The surface covered by this nanobody lay on the PRC barrel domain of RimM, a ribosome maturation factor from Lawsonia intracellularis. It was a patch of strands and neighbouring loops, where leucines, prolines and aromatic rings sat among serines and glutamates. We will follow the nanobody through rounds of substitutions, each made on the best design so far and compared with it. All the structures and binding effects were predicted by computer, and none was measured in a laboratory.

Here is the target: SNESYLCDLLGFSVVLDNTDEVIGKLEYVSFPGGQELWSIITPEGKEVLLPAIPEFVLEVDTNAQLIRINPPKGL

And here is the starting nanobody: QVQLQESGGGLVQAGGSLRLSCAASGFTSSLNYMGWYRQAPGKEREFVAAIEKDGTEMYADSVKGRFTISRDNAKNTVYLQMNSLKPEDTAVYYCAALDKTDSRHDDYWGQGTQVTVSS

This is the structural model for those sequences.
């Protein structure tokens, strides 16, 4: 199920595509408007909310446990 | 009880402008995320724009440069200024919000407002 797949992604490291800078880890997913909204928690404990659309989420690498993003602005 | 109420939709000619508002009520604090989604007939709902509590703005590529989102944190209200409207912007526009506490993430969704852009 989608929840089972999403549970497998929790804890993955989230990095910026162009710099490989680690933003944080994916810790929760919600569905406002029926679309995934990802909650990424930075090492400082700050929550970054990112719509999980192809423009922003470029790659999910399950082998590396890594998610590459291109957010609309710096995080 | 938390409610989201959209307003400002209507019929407009291509090239025109509309401003949508979404008022959130029943919340005890500022919402972490407020945004707009839209659904055209026969299509899946898609992300349009969102703004986080700290003011961070996000836009789908299809609306970048034409739409501007803003929020009034004191009123828990989000606005979507839609300029240079095209027929493909025709859809029901839904406001959505996330209310987060230490122990929960609650998402909310309005009933929608129709935007129709005639050619």
């Amino acid at each position: 199920s989608n929840e089972s797949y999403l549970c497998d992604l929790l804890g993955f490291s989230v990095v910026l595509d162009n710099t490989d800078e680690v933003i944080g880890k994916l810790e929760y997913v919600s569905f406002p408007g029926g679309q995934e909204l990802w909650s990424i928690i930075t090492p400082e404990g700050k929550e970054v909310l990112l719509p999980a659309i192809p423009e922003f989420v470029l790659e999910v690498d399950t082998n590396a446990q890594l998610i590459r993003i291109n957010p609309p602005k710096g995080l | 009880q938390v409610q989201l109420q959209e307003s400002g939709g209507g019929l407009v000619q291509a090239g025109g402008s509309l401003r949508l508002s979404c008022a959130a009520s029943g919340f005890t604090s500022s919402l972490n995320y407020m945004g707009w989604y839209r659904q055209a007939p026969g299509k899946e709902r898609e992300f349009v724009a969102a703004i986080e509590k700290d003011g961070t703005e996000m836009y789908a590529d299809s609306v970048k440069g034409r739409f501007t989102i803003s929020r009034d944190n004191a009123k828990n209200t989000v606005y979507l200024q839609m300029n240079s409207l095209k027929p493909e912007d025709t859809a029901v526009y839904y406001c959505a919000a996330l209310d987060k506490t230490d122990s929960r993430h609650d998402d909310y969704w309005g009933q929608g407002t129709q935007v129709t852009v005639s050619s």

Residues are numbered sequentially along each chain, without an antibody numbering scheme. In the starting model, all three of the binder's variable loops, CDR1, CDR2 and CDR3, touched the target, as did several framework residues.

## Round 1: N32D/Y33F/L98D

The opening combination, N32D/Y33F/L98D, decreased predicted affinity. The binder's Tyr33 in CDR1 and Leu98 in CDR3 had both rested on target Leu37 and Leu49, with Tyr33 also reaching target Pro51, while binder Asn32 only grazed the surface. The variant could not be placed reliably, so the effects of a lost hydroxyl and of added negative charges could not be separated.

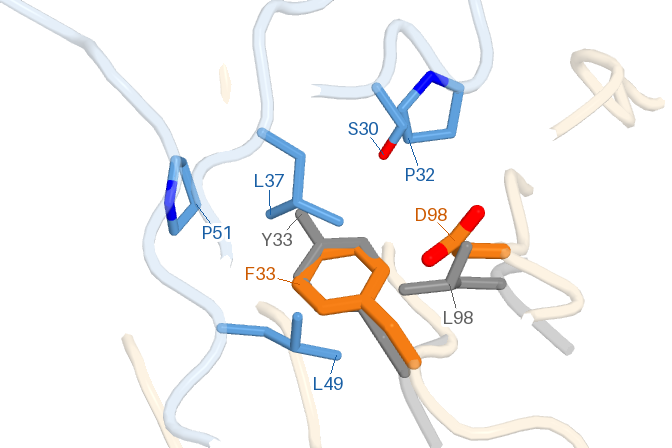
Y33F/L98D near target Leu37, Leu49 and Pro51, with old side chains in gray, new ones in orange and target residues in blue. The close-ups each come from a single predicted structure, whose polar contacts are dashed; a bond that most other predictions lack is treated as absent in the text.

## Round 2: E52W/A97I

With E52W/A97I, predicted affinity decreased. Glu52 in CDR2 had lain against target Leu49, and Ala97 in CDR3 had just brushed target Pro32. Both replacements were larger and may have crowded the interface, but there was no dependable model of the complex to confirm it.

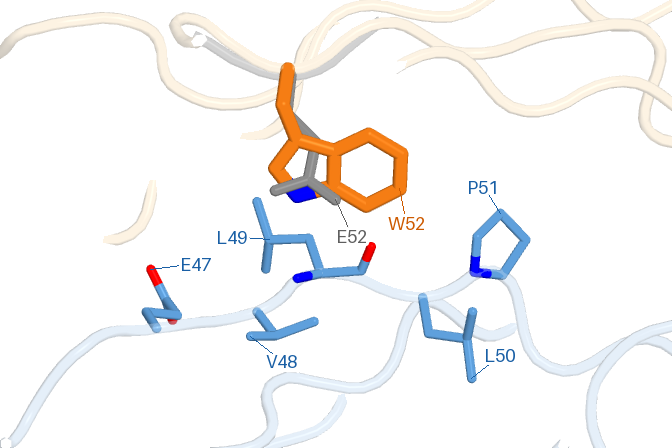
E52W, laid onto the earlier design's pose, beside the target stretch from Glu47 to Pro51.

## Round 3: D107V

On its own, D107V decreased predicted affinity. Asp107 in CDR3 had made a hydrogen bond to the backbone of target Phe31 and leaned on target Pro32. A valine side chain cannot make that bond, which plausibly explains the loss, although the variant's own contacts remained uncertain.

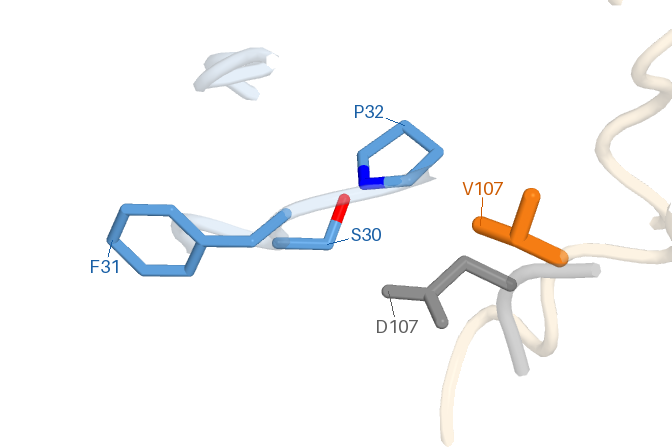
D107V beside target Ser30, Phe31 and Pro32.

## Round 4: Y59F

Y59F left predicted affinity about the same. With or without its hydroxyl, this CDR2 ring only skimmed target Phe56, so the hydroxyl seemed to contribute little. Elsewhere, binder Tyr33 lost its contact with target Pro51. The substitution was not kept.

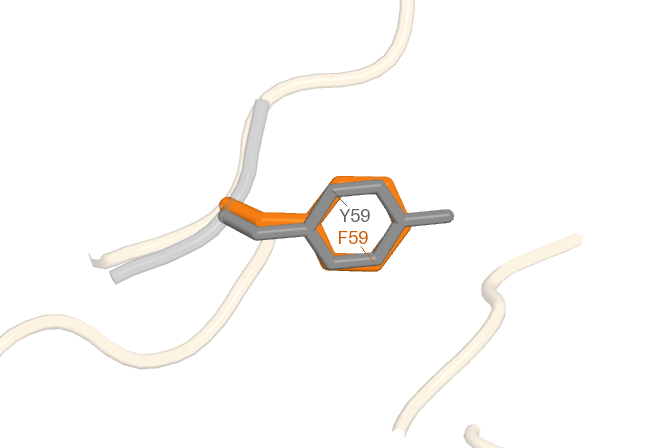
Y59F, with no target residue close enough to be drawn.

## Round 5: L98N

Predicted affinity also held roughly steady with L98N. In CDR3, Leu98 had touched target Leu37 and Leu49, whereas asparagine stayed on Leu37 and formed a hydrogen bond to target Ser30. Binder Lys100 also stopped packing against target Glu47. The new polar bond may have offset the lost packing, and the starting sequence remained the best design so far.

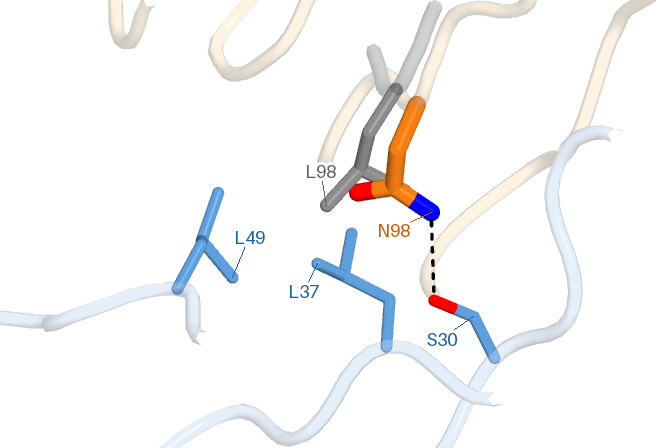
L98N among target Ser30, Leu37 and Leu49.

## Round 6: A96V

A96V brought a decrease in predicted affinity. The methyl group of Ala96, at the base of CDR3, had sat directly against target Pro32. No trustworthy arrangement emerged with valine, and a reasonable inference is that there was too little room for a branched side chain.

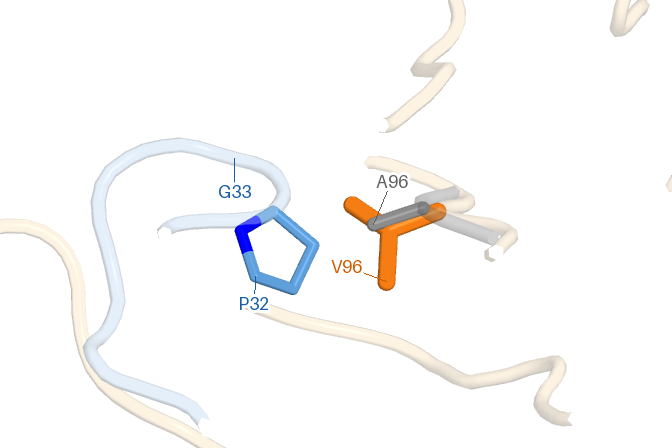
A96V next to target Pro32 and Gly33.

## Round 7: E57W/K100R/D107V

Together, E57W/K100R/D107V decreased predicted affinity. Glu57 in CDR2 had scarcely reached target Pro72, while Lys100 in CDR3 had formed a salt bridge with target Glu47. Arginine preserved the charge, but the new contacts were unresolved. D107V, which removed the bond to the target's Phe31 backbone, had already done harm alone and may have done so again.

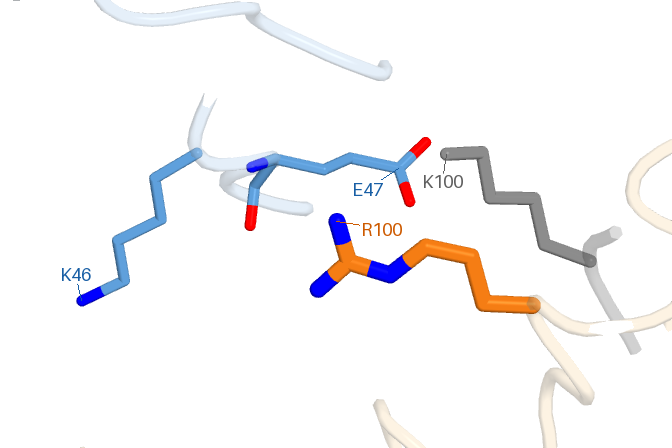
K100R near target Lys46 and Glu47.

## Round 8: H105R

H105R increased predicted affinity. His105 in CDR3 had rested on target Tyr28 and hydrogen-bonded to target Glu47. Arginine kept the Tyr28 contact, formed a salt bridge with Glu47 and added a hydrogen bond to target Ser39. Its long reach and positively charged tip apparently suited a spot where an aromatic ring, a hydroxyl and an acid lay close together. This variant became the best design so far.

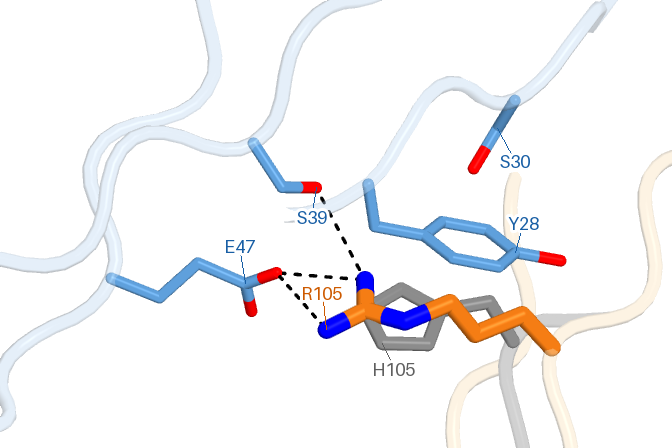
H105R with target Tyr28, Ser39 and Glu47.

## Round 9: Y33M/M58L/R105K

Predicted affinity decreased sharply with Y33M/M58L/R105K. Binder Tyr33 had been touching target Pro32, Leu37, Leu49 and Pro51, and Met58 in CDR2 had lain across target Pro51 and Pro72. Lysine kept the charge of binder Arg105 but lacked its broad, hydrogen-bonding tip. With several contact points altered and no reliable placement, no single substitution could take the blame.

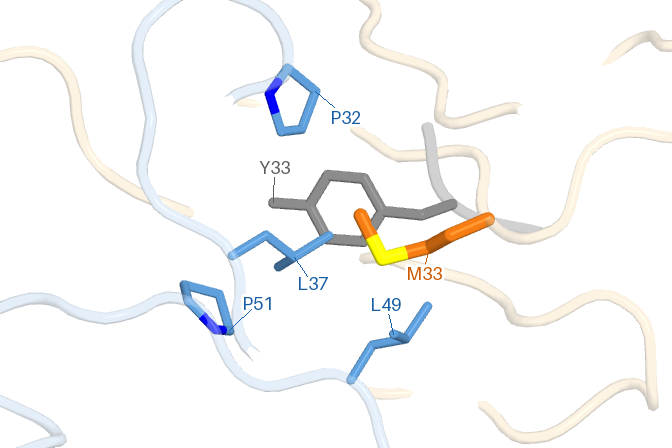
Y33M facing target Pro32, Leu37, Leu49 and Pro51.

## Round 10: Y33W/R105H

The pair Y33W/R105H decreased predicted affinity. It put a larger ring into CDR1 and gave up the arginine that had bonded to target Ser39 and Glu47. How this variant sat was unclear. Returning to histidine might have accounted for the decrease by itself, so we learned little about tryptophan.

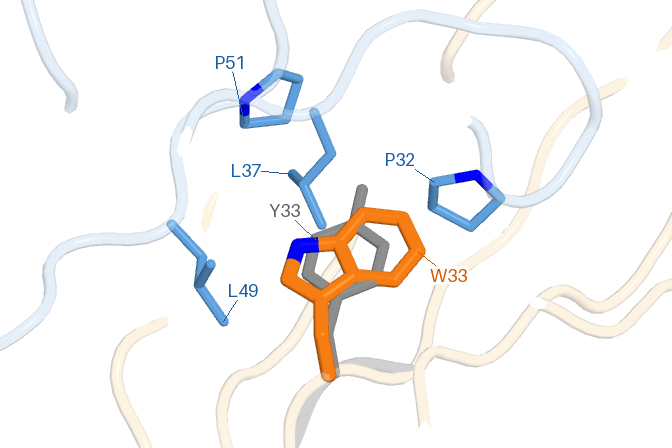
Y33W near target Pro32, Leu37, Leu49 and Pro51.

## Round 11: Y33V

Y33V alone produced a large decrease in predicted affinity. Here we can read this CDR1 position in isolation. Tyrosine had spread its ring over the target's leucines and prolines, and the valine variant found no convincing fit. Valine is hydrophobic too, which suggests that the patch called for the reach and flat face of the ring as well.

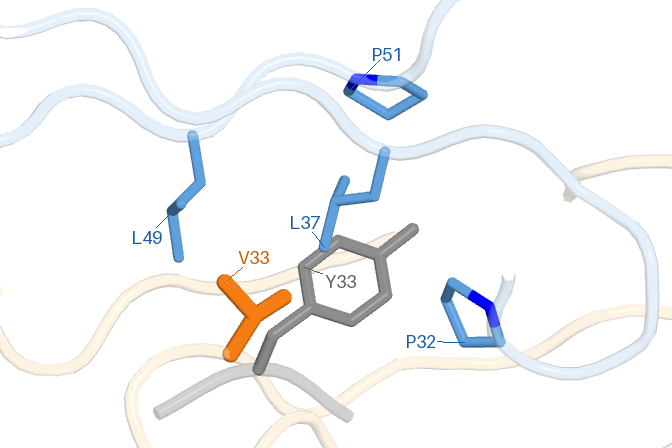
Y33V with target Pro32, Leu37, Leu49 and Pro51.

## Round 12: N32D/Y33F/R105Y

After N32D/Y33F/R105Y, predicted affinity decreased. In CDR1, Asn32 had made only glancing contact with target Leu49, and phenylalanine retained the ring at position 33. In CDR3, tyrosine could not replace the salt bridge from Arg105 to target Glu47. That was one likely cost, but the complex was too uncertain to interpret, and the CDR1 changes may have contributed.

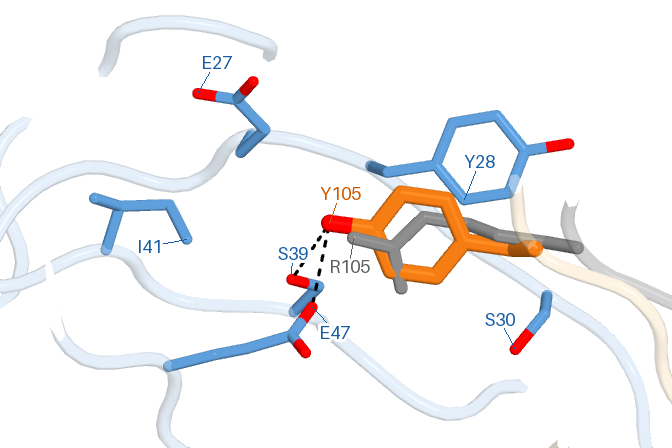
R105Y among target Tyr28, Ser39 and Glu47.

## Round 13: E52W/T56Q/A96H

E52W/T56Q/A96H decreased predicted affinity steeply. Binder Thr56 had no lasting contact with the target, but binder Glu52 and Ala96 had touched target Leu49 and Pro32, respectively. Histidine, like valine earlier, may have been too big for position 96, and tryptophan added bulk at 52. Without a credible bound structure, crowding remained a conjecture.

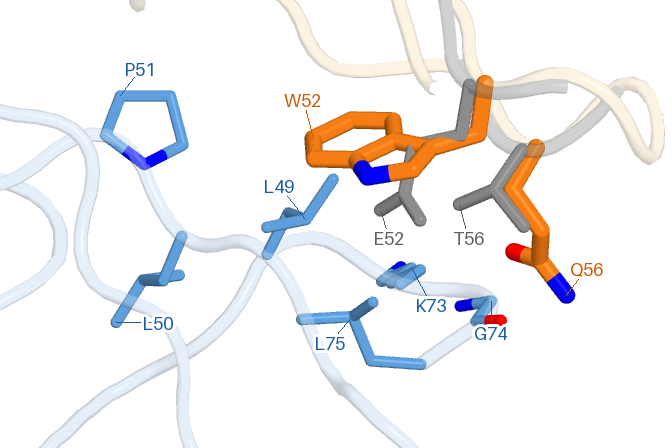
E52W/T56Q, laid onto the earlier design's pose, near target Leu49, Pro51, Gly74 and Leu75.

## Round 14: L98H/D99H

With L98H/D99H in CDR3, predicted affinity increased. His98 kept leucine's contact with target Leu37, let go of target Leu49, and both packed against and hydrogen-bonded to target Ser30. Binder position 99 made no consistent contact before or after. Elsewhere, binder Glu52 gained a hydrogen bond to the target's Leu49 backbone, while binder Lys100 lost its packing and salt bridge with target Glu47.

Recall that asparagine had also bonded to target Ser30, without a gain. The extra packing of the histidine ring may have made the difference, but so might the removal of binder Asp99. Both substitutions were carried forward.

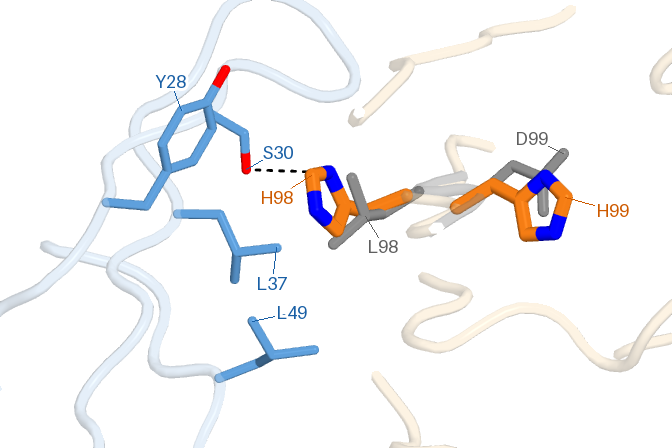
L98H/D99H near target Tyr28, Ser30, Leu37 and Leu49.

## Round 15: E52L

E52L increased predicted affinity. Leucine in CDR2 stayed against target Leu49 but gave up glutamate's hydrogen bond to its backbone. Binder Tyr33 also lost touch with target Leu49, and binder Phe47 with target Phe56, so the contacts alone did not explain the gain. Perhaps a moderately sized hydrophobic side chain was easier to bury against a leucine than a charged one, which must shed water. Leu52 joined the best design so far.

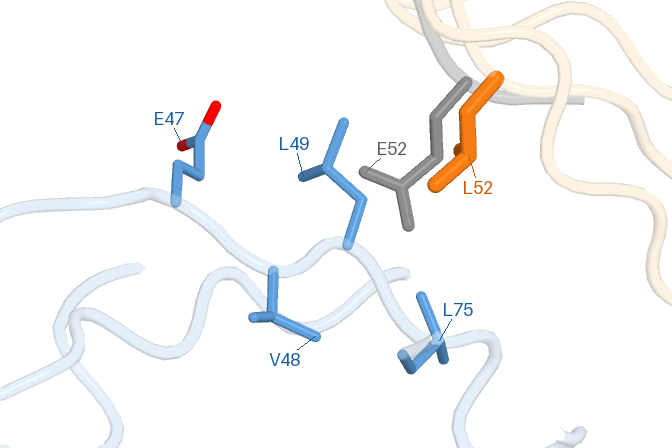
E52L beside target Glu47, Val48, Leu49 and Leu75.

## Round 16: S29G/N32D/R104S

Predicted affinity increased with S29G/N32D/R104S, and all three were kept. Neither position 29 in CDR1 nor 104 in CDR3 held a steady target contact, before or after. Binder Asn32 had lightly touched target Glu47 and Leu49, and aspartate now placed a negative charge near that glutamate, which would normally be unfavorable. The contacts offered no explanation for this result.

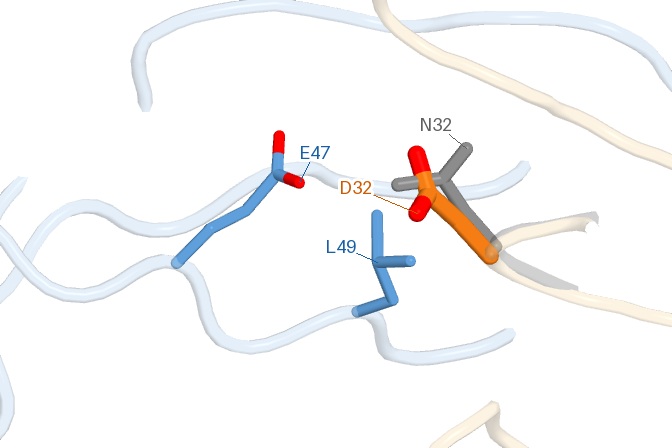
N32D near target Glu47 and Leu49.

## The resulting design

The best design overall carried S29G/N32D/E52L/L98H/D99H/R104S/H105R. Its predicted affinity was far above that of the start, and its interface was modelled with confidence.

Here is its sequence: QVQLQESGGGLVQAGGSLRLSCAASGFTGSLDYMGWYRQAPGKEREFVAAILKDGTEMYADSVKGRFTISRDNAKNTVYLQMNSLKPEDTAVYYCAAHHKTDSSRDDYWGQGTQVTVSS

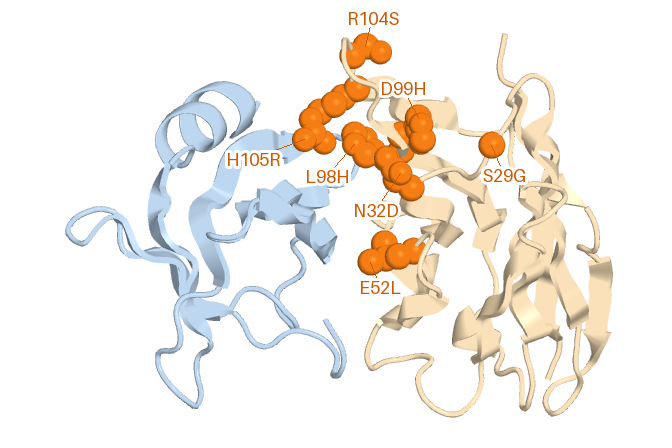
The whole final complex, with the target in pale blue, the binder in pale orange and side chains that differ from the start as orange spheres.

So what did this target want from a binder? The predictions favored a broad ring at binder position 33, with tyrosine lying over target Pro32, Leu37 and Pro51. They favored a small alanine at 96 against target Pro32, and an aspartate at 107 to bond with the target's Phe31 backbone. The gains traceable to single substitutions came from arginine at 105, meeting target Tyr28, Ser39 and Glu47, and leucine at 52, against target Leu49. Histidine at 98 fitted beside target Ser30, though it was tested only together with D99H. The binder's Met58 and its framework residues Tyr37, Arg45, Phe47 and Asp61 completed the interface, but none was varied alone.

The predictions argued against valine at binder positions 33, 96 and 107, probably because it gave too little coverage at the first, too much bulk at the second and no side-chain hydrogen bond at the third. More tentatively, since the evidence came from combinations, they discouraged tryptophan at 52, aspartate at 98, and lysine or tyrosine in place of Arg105.